This site poses a problem of mixed chemistry. The target, a phosphoribosyltransferase domain-containing protein from Pseudomonadaceae, presents a strand with exposed backbone, flanked by helices that mix nonpolar side chains with arginine and lysine. A binder has to cover that surface while replacing the hydrogen bonds that its polar groups would otherwise make with water.

All structures here are generated by a model, and their effects on binding are computed rather than measured.

Target sequence: MRLLVNTTRQADLAGPALAEAHRNVGRRLAGSVARHLLLEDIAINHVAGASTGVRVKAGSEPIIVALMRAGLFVAEGIWSSLPGSSFVLHSEDSSLAELPAKGRTVVVVDSVINTGRSIREVLNAIEPLQPSSIAVATLVAYRRHLKVLVDAFPTVDFHIARVSDRSYVGQGSTDTGARLFGTTSWKCEA

Starting binder, 63 residues: HLSEEEKAEALEEFRKALIEHAEKTGYYSFGNVTIIADIDKSENLQLMLDLFESYLDEVYANQ

Structure prediction before any mutation:
Amino acid sequence: MRLLVNTTRQADLAGPALAEAHRNVGRRLAGSVARHLLLEDIAINHVAGASTGVRVKAGSEPIIVALMRAGLFVAEGIWSSLPGSSFVLHSEDSSLAELPAKGRTVVVVDSVINTGRSIREVLNAIEPLQPSSIAVATLVAYRRHLKVLVDAFPTVDFHIARVSDRSYVGQGSTDTGARLFGTTSWKCEA
Amino acid sequence: HLSEEEKAEALEEFRKALIEHAEKTGYYSFGNVTIIADIDKSENLQLMLDLFESYLDEVYANQ
Repeated sequence: MRLLVNTTRQADLAGPALAEAHRNVGRRLAGSVARHLLLEDIAINHVAGASTGVRVKAGSEPIIVALMRAGLFVAEGIWSSLPGSSFVLHSEDSSLAELPAKGRTVVVVDSVINTGRSIREVLNAIEPLQPSSIAVATLVAYRRHLKVLVDAFPTVDFHIARVSDRSYVGQGSTDTGARLFGTTSWKCEA
Repeated sequence: HLSEEEKAEALEEFRKALIEHAEKTGYYSFGNVTIIADIDKSENLQLMLDLFESYLDEVYANQ
């Protein structure tokens, strides 16, 4: 097979291939997010005899909140990697006020954190629900905006795959969504 | 107060510790932030250095 220097000149990933790349990153992020799980010992009957295993403490199972629509595939990668987790698809038209978050780990997922406005709104909605912990997971965040967000939420744990320089001119979650879903006019502004 | 030389030394020791930890775990970690170390090392590492520098500035602001 020919290794292609020409791959650096192809158009950006889009559609199903980009969605799979987002899922793979989500599976990687799940490794760090998993440390927030509350665990309990259980007895298991192993083929070699009785032994001790672990499971997520009953009633504390994580809730994965995907910020739609661009956050869907990273969030699916996290959700599918965390046993017993629930999956919530959140848009601006829906309310989180009835989310059964008390005593659970809540994981808020977006593909891109630009200004952090959507994340702040969701965090402010979730904090009063008394979760046991809150994590934010993202594929890409702006360095300058991320620092401001982290400083504003010192009790929230942030899990990031890639930090981008402040010089990035925001294409935002809407542009990432257009690339992921193959919708017309997803192109970056010049 | 930390001198600029003392701050630079603390930042370099922190950088070495971050890299050593990331070699074992695959992540940079400080405070409430965890970053995947092996995807984009330069910008990912720089954020952690910025967070630590801010921490040093706060801790030693009262001297």

The starting binder pairs its second strand with the target's strand at Phe158 and Ile160, and lays its second helix across the target's Arg143, Leu146, Lys147 and Val163. Each trial is built on, and compared with, the best design so far, called the reference.

## Trial 1

Carrying Ile36Asp, Asn44Lys and Ser54His, the binder is predicted to fall far short of the reference. No reliable pose emerges, so the new contacts are unknown. In the reference, Ile36 on the second strand rests against the target's Arg28, Leu29 and Ala161. On the second helix, Asn44 hydrogen-bonds to the backbone of target Ala161 and Val163, and Ser54 to target Lys147. Any of these may matter, and the reference stays.

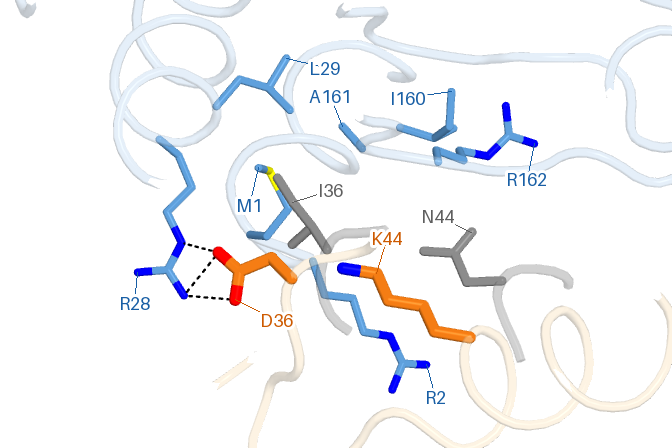
Ile36Asp and Asn44Lys near target Arg28, Leu29 and Ala161, with old side chains gray, new ones orange and target residues blue. Dashes in these pictures mark polar contacts in a single prediction; the text goes by what most predictions agree on, which may be fewer bonds.

## Trial 2

Predicted affinity after His1Gly and Tyr27Ser stands below that of the reference. Position 1 makes no lasting contact either way. Tyr27, on the first strand, hydrogen-bonds to the backbone of target Arg28 and lies against target Ser32, whereas serine keeps neither contact. Its short reach is the likelier cause, and both substitutions are dropped.

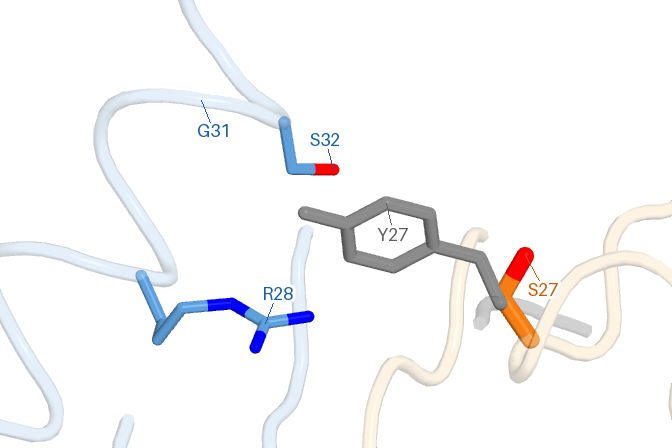
Tyr27Ser beside target Arg28, Gly31 and Ser32.

## Trial 3

The Gln46Glu and Leu47Phe substitutions boost modelled affinity. Both lie on the second helix. Glutamine only grazes target Arg143, while glutamate forms a salt bridge with it, despite the nearby negative charge of target Asp165. Phenylalanine keeps leucine's contacts with target Leu146 and Val163 and trades Arg143 for Lys147. Charge pairing and a broader nonpolar face could each help. The pair is carried forward as the new reference.

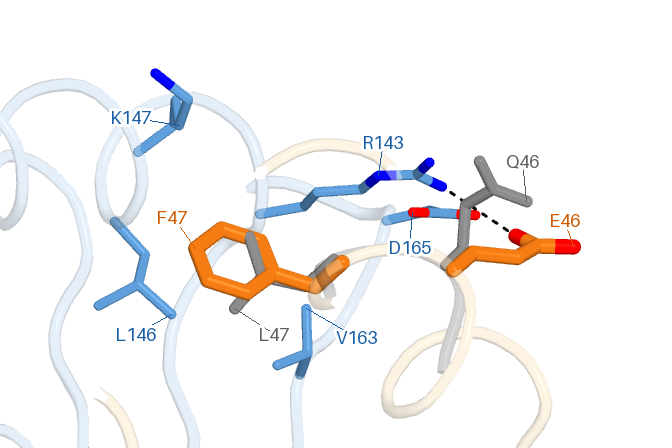
Gln46Glu and Leu47Phe with target Arg143, Leu146, Lys147, Val163 and Asp165.

## Trial 4

The computed outcome of Asp38Glu and Asn44Leu is a large loss of binding. In the loop after the second strand, Glu38 gains a backbone hydrogen bond with target Arg2, which aspartate only brushes. Leu44 has no amide to bond with the backbone of target Ala161 and Val163, and finds no stable contact instead. Binder Tyr27 also loses its bonds to target Arg28. The missing hydrogen bonds plausibly outweigh the gain, and neither substitution is kept.

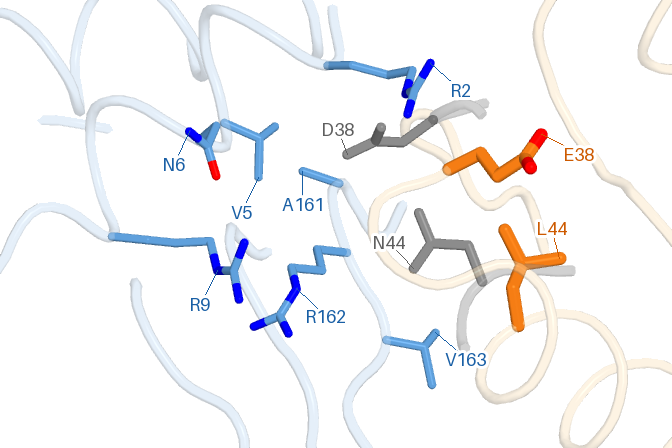
Asp38Glu and Asn44Leu near target Arg2, Ala161 and Val163.

## Trial 5

With Ala37Lys and Glu46Pro, the binder roughly matches the reference in predicted binding. Loop position 37 stays peripheral, skimming target Arg28 instead of Arg2. Proline gives up the salt bridge to target Arg143, but binder Glu43 takes it over. That handover may explain why a residue usually unwelcome in helices is tolerated. The reference is unchanged.

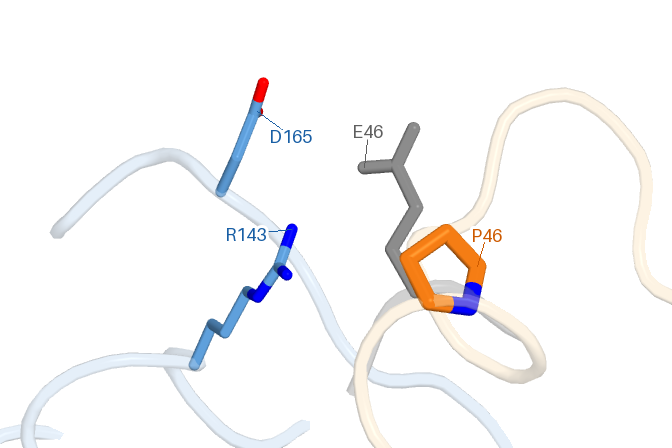
Glu46Pro beside target Arg143 and Asp165.

## Trial 6

Computed affinity after Ile39Leu, Asp50Glu and Leu51Val stands above that of the reference. On the second helix, Glu50 retains aspartate's salt bridge to target Arg143 and, being a carbon longer, also lies against target Lys147. The smaller Val51 mostly withdraws from that lysine, and Leu39 loses the loop's contact with target Arg2. Binder Phe47 now reaches Arg143 too. A closer fit around these basic residues is plausible, though no single substitution can be credited. All three enter the new reference.

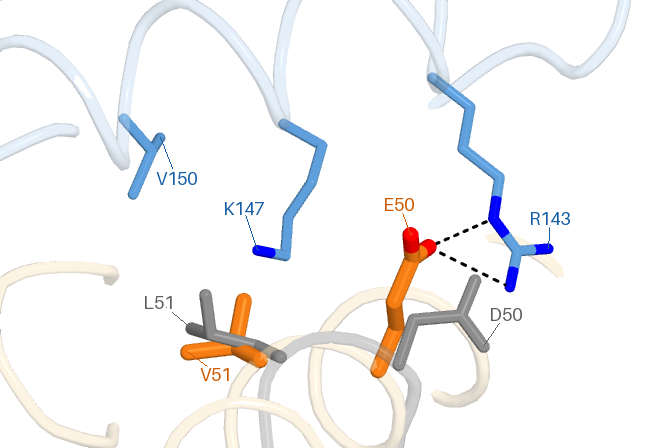
Asp50Glu and Leu51Val with target Arg143, Lys147 and Val150.

## Trial 7

The Ser29Thr and Ile36Asp substitutions compromise predicted affinity. Thr29, on the first strand, gains only a glancing contact with target Arg35. Asp36 preserves the backbone pairing with target Ile160 and forms a salt bridge with Arg28, but loses isoleucine's contact with Leu29. Binder Gly26 and Tyr27 also lose hydrogen bonds to Arg28. The new charge pair seems a poor exchange for nonpolar packing, and the reference stays.

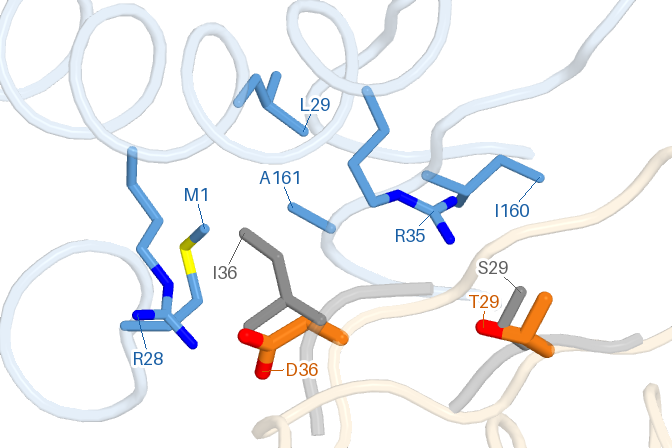
Ile36Asp and Ser29Thr near target Arg28, Leu29, Arg35 and Ala161.

## Trial 8

The expected outcome of Ile36Asp, Asp40Asn and Glu43Ala is a loss of binding. Asp36 again pairs with target Arg28 at the expense of Leu29. In the loop, Asn40 just reaches target Arg2, where aspartate has no lasting partner. On the helix, Ala43 still touches target Val163 and removes a negative charge near Asp165. Any relief from that repulsion appears insufficient, and the set is discarded.

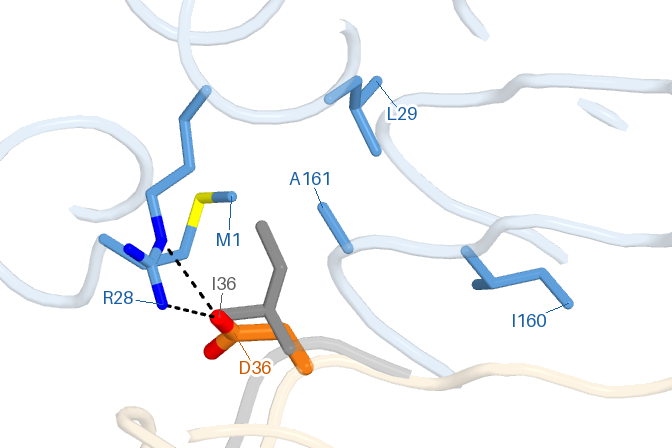
Ile36Asp among target Met1, Arg28, Leu29, Ile160 and Ala161.

## Trial 9

Carrying only Ile36Asp and Asp40Asn, the binder underperforms the reference in predicted binding. Both positions behave as in the previous trial, and binder Glu46 also loses its bonds to target Arg143. The loss therefore does not require Glu43Ala. Ile36Asp is common to Trials 7 to 9, suggesting that a carboxylate is costly beside target Leu29 and Ala161, even with an arginine to pair with. The reference stays.

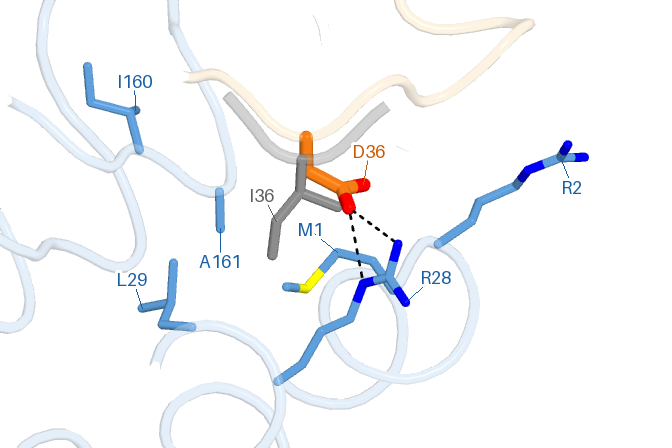
Ile36Asp with target Arg2, Arg28, Leu29 and Ala161.

## Trial 10

Modelled affinity after Phe47Pro, Glu50Asp and Val51Leu stands far below that of the reference. Pro47 keeps contact with target Arg143 and Val163 but loses Leu146 and Lys147. Asp50 holds the Arg143 salt bridge and releases Lys147, which Leu51 now touches. Positions 50 and 51 merely revert to earlier residues, so proline is the main suspect: it covers less surface and may distort the helix. None is retained.

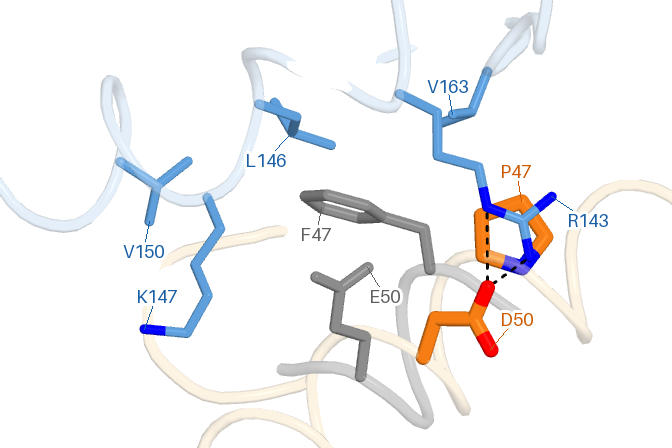
Phe47Pro and Glu50Asp facing target Arg143, Leu146, Lys147 and Val163.

## Trial 11

The Ser29Thr and Ile35Leu substitutions leave predicted affinity about where it was. Thr29 again brushes target Arg35. On the second strand, Leu35 keeps isoleucine's contact with target Ile160 and adds Val163, while binder Glu43 loses Val163 and Glu46 loses its salt bridge. Either aliphatic side chain seems to suit this nonpolar spot. The reference is unchanged.

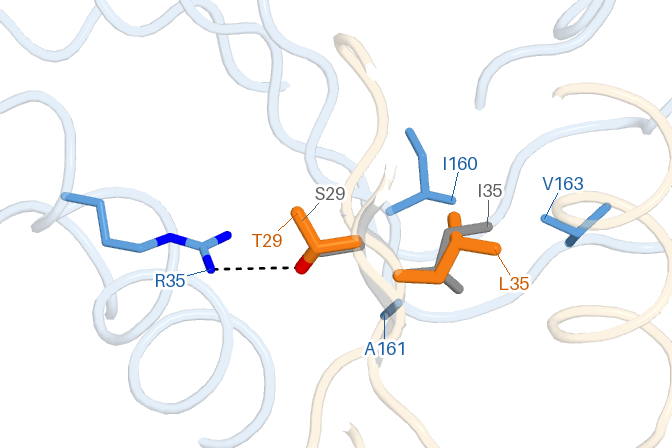
Ile35Leu and Ser29Thr near target Arg35, Ile160 and Val163.

## Trial 12

The predicted outcome of Asn32Tyr and Phe47Met is a large loss of binding. Asn32, in the turn between the binder's strands, hydrogen-bonds to the backbone of target Phe153 and Val156. Tyrosine spreads along target Pro154 to Asp157 and keeps the backbone pairing with Phe158, but loses those side-chain bonds. Met47 touches the same residues as phenylalanine, and binder Tyr27 loses its contacts. Added surface apparently cannot replace well-placed hydrogen bonds, although methionine may share the blame. Both are dropped.

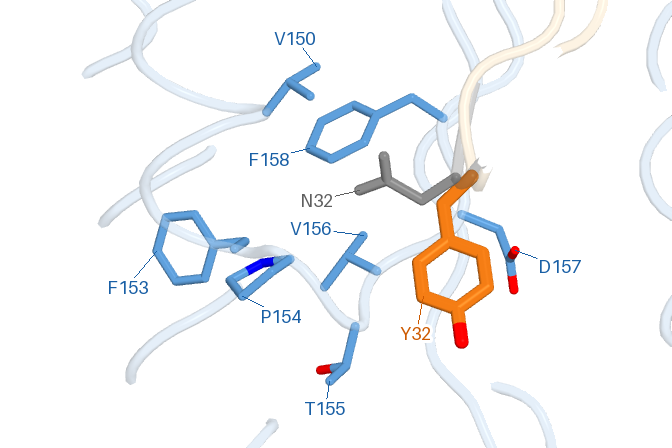
Asn32Tyr along the target segment from Phe153 to Phe158.

## Trial 13

With Tyr27Asp, Ile36Leu and Phe47Gln, the binder is predicted to perform far below the reference. The model finds no dependable arrangement, so new contacts cannot explain the result. The substitutions remove the rings that meet target Ser32 and Leu146 and reshape the side chain against target Leu29. Disturbing the strands and helix together may leave too little to seat the binder. The reference stays.

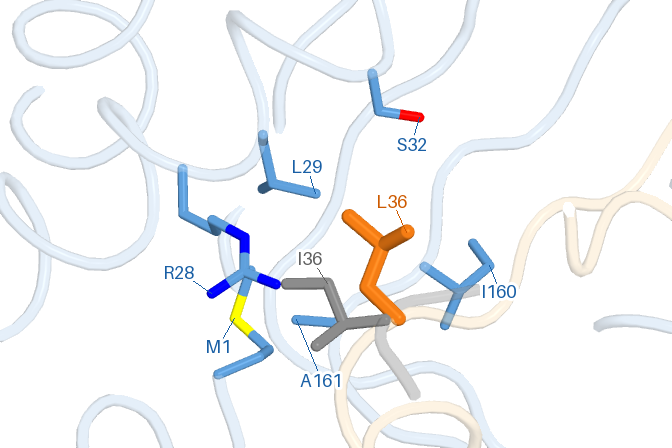
Ile36Leu near target Arg28, Leu29, Ser32 and Ala161.

## Trial 14

Expected affinity after Glu43Gln, Asn44Val and Phe47Leu stands below that of the reference. Gln43 removes the like charge near target Asp165 and hydrogen-bonds to Arg143, while Leu47 reaches the same target residues as phenylalanine. Val44 touches target Val163 but cannot reproduce asparagine's bonds to the backbone. That loss, together with lost Tyr27 contacts and perhaps leucine's smaller surface, may explain the decline. The set is not kept.

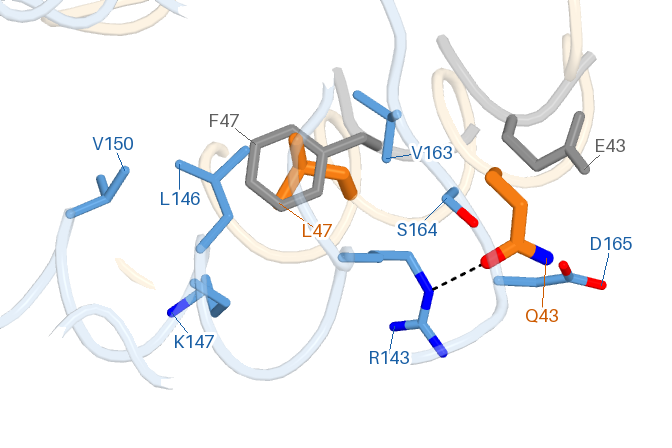
Glu43Gln and Phe47Leu with target Arg143, Leu146, Lys147, Val163 and Asp165.

## Trial 15

The Asn44Lys and Glu50Arg substitutions weaken computed binding. Lys44 still bonds to the backbone of target Ala161 but misses Val163; unlike an amide, its side chain can donate hydrogen bonds but cannot accept them. Arg50 loses the salt bridge to target Arg143 and only skims Lys147, bringing positive charge to an already basic patch. Either could be responsible, and neither is retained.

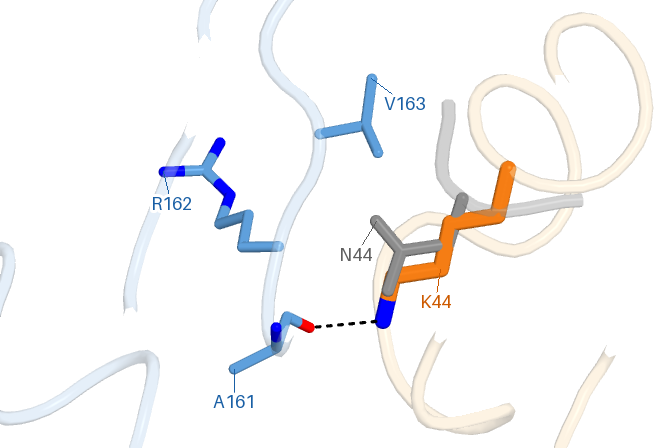
Asn44Lys beside target Ala161, Arg162 and Val163.

## What this target wants

The best design comes from Trial 6 and carries Ile39Leu, Gln46Glu, Leu47Phe, Asp50Glu and Leu51Val. It is predicted to bind far better than the starting design, with a confidently modelled interface.

Final binder: HLSEEEKAEALEEFRKALIEHAEKTGYYSFGNVTIIADLDKSENLEFMLEVFESYLDEVYANQ

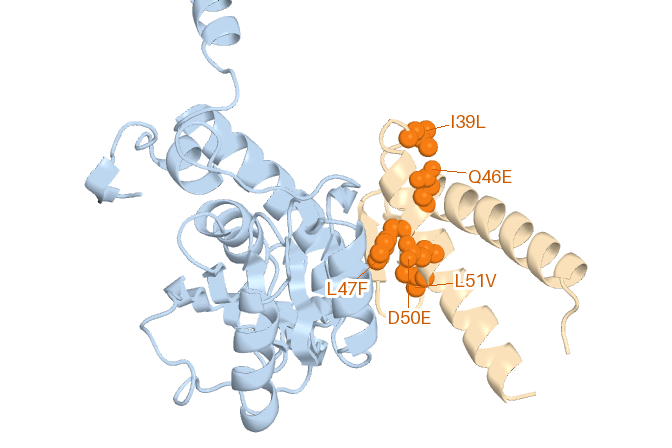
The final complex, with the target pale blue, the binder pale orange and side chains that differ from the start as orange spheres.

The predictions favor a binder strand paired with target Phe158 and Ile160, bearing aliphatic side chains: isoleucine or leucine at position 35, and isoleucine at 36 against target Leu29 and Ala161. They favor asparagine at binder positions 32 and 44, where small amides satisfy exposed target backbone, and tyrosine at 27 to reach target Arg28 and Ser32.

On the binder's second helix, they favor phenylalanine at 47 over target Leu146 and Val163, with glutamate at 50 meeting Arg143 and Lys147. Glutamate at 46 also pairs with Arg143, but appears replaceable.

Because substitutions are always tried in groups, these preferences remain inferences. The predictions argue against aspartate at 36 despite its salt bridge, replacing either asparagine, shortening Tyr27, proline at 47, and positive charge at 50.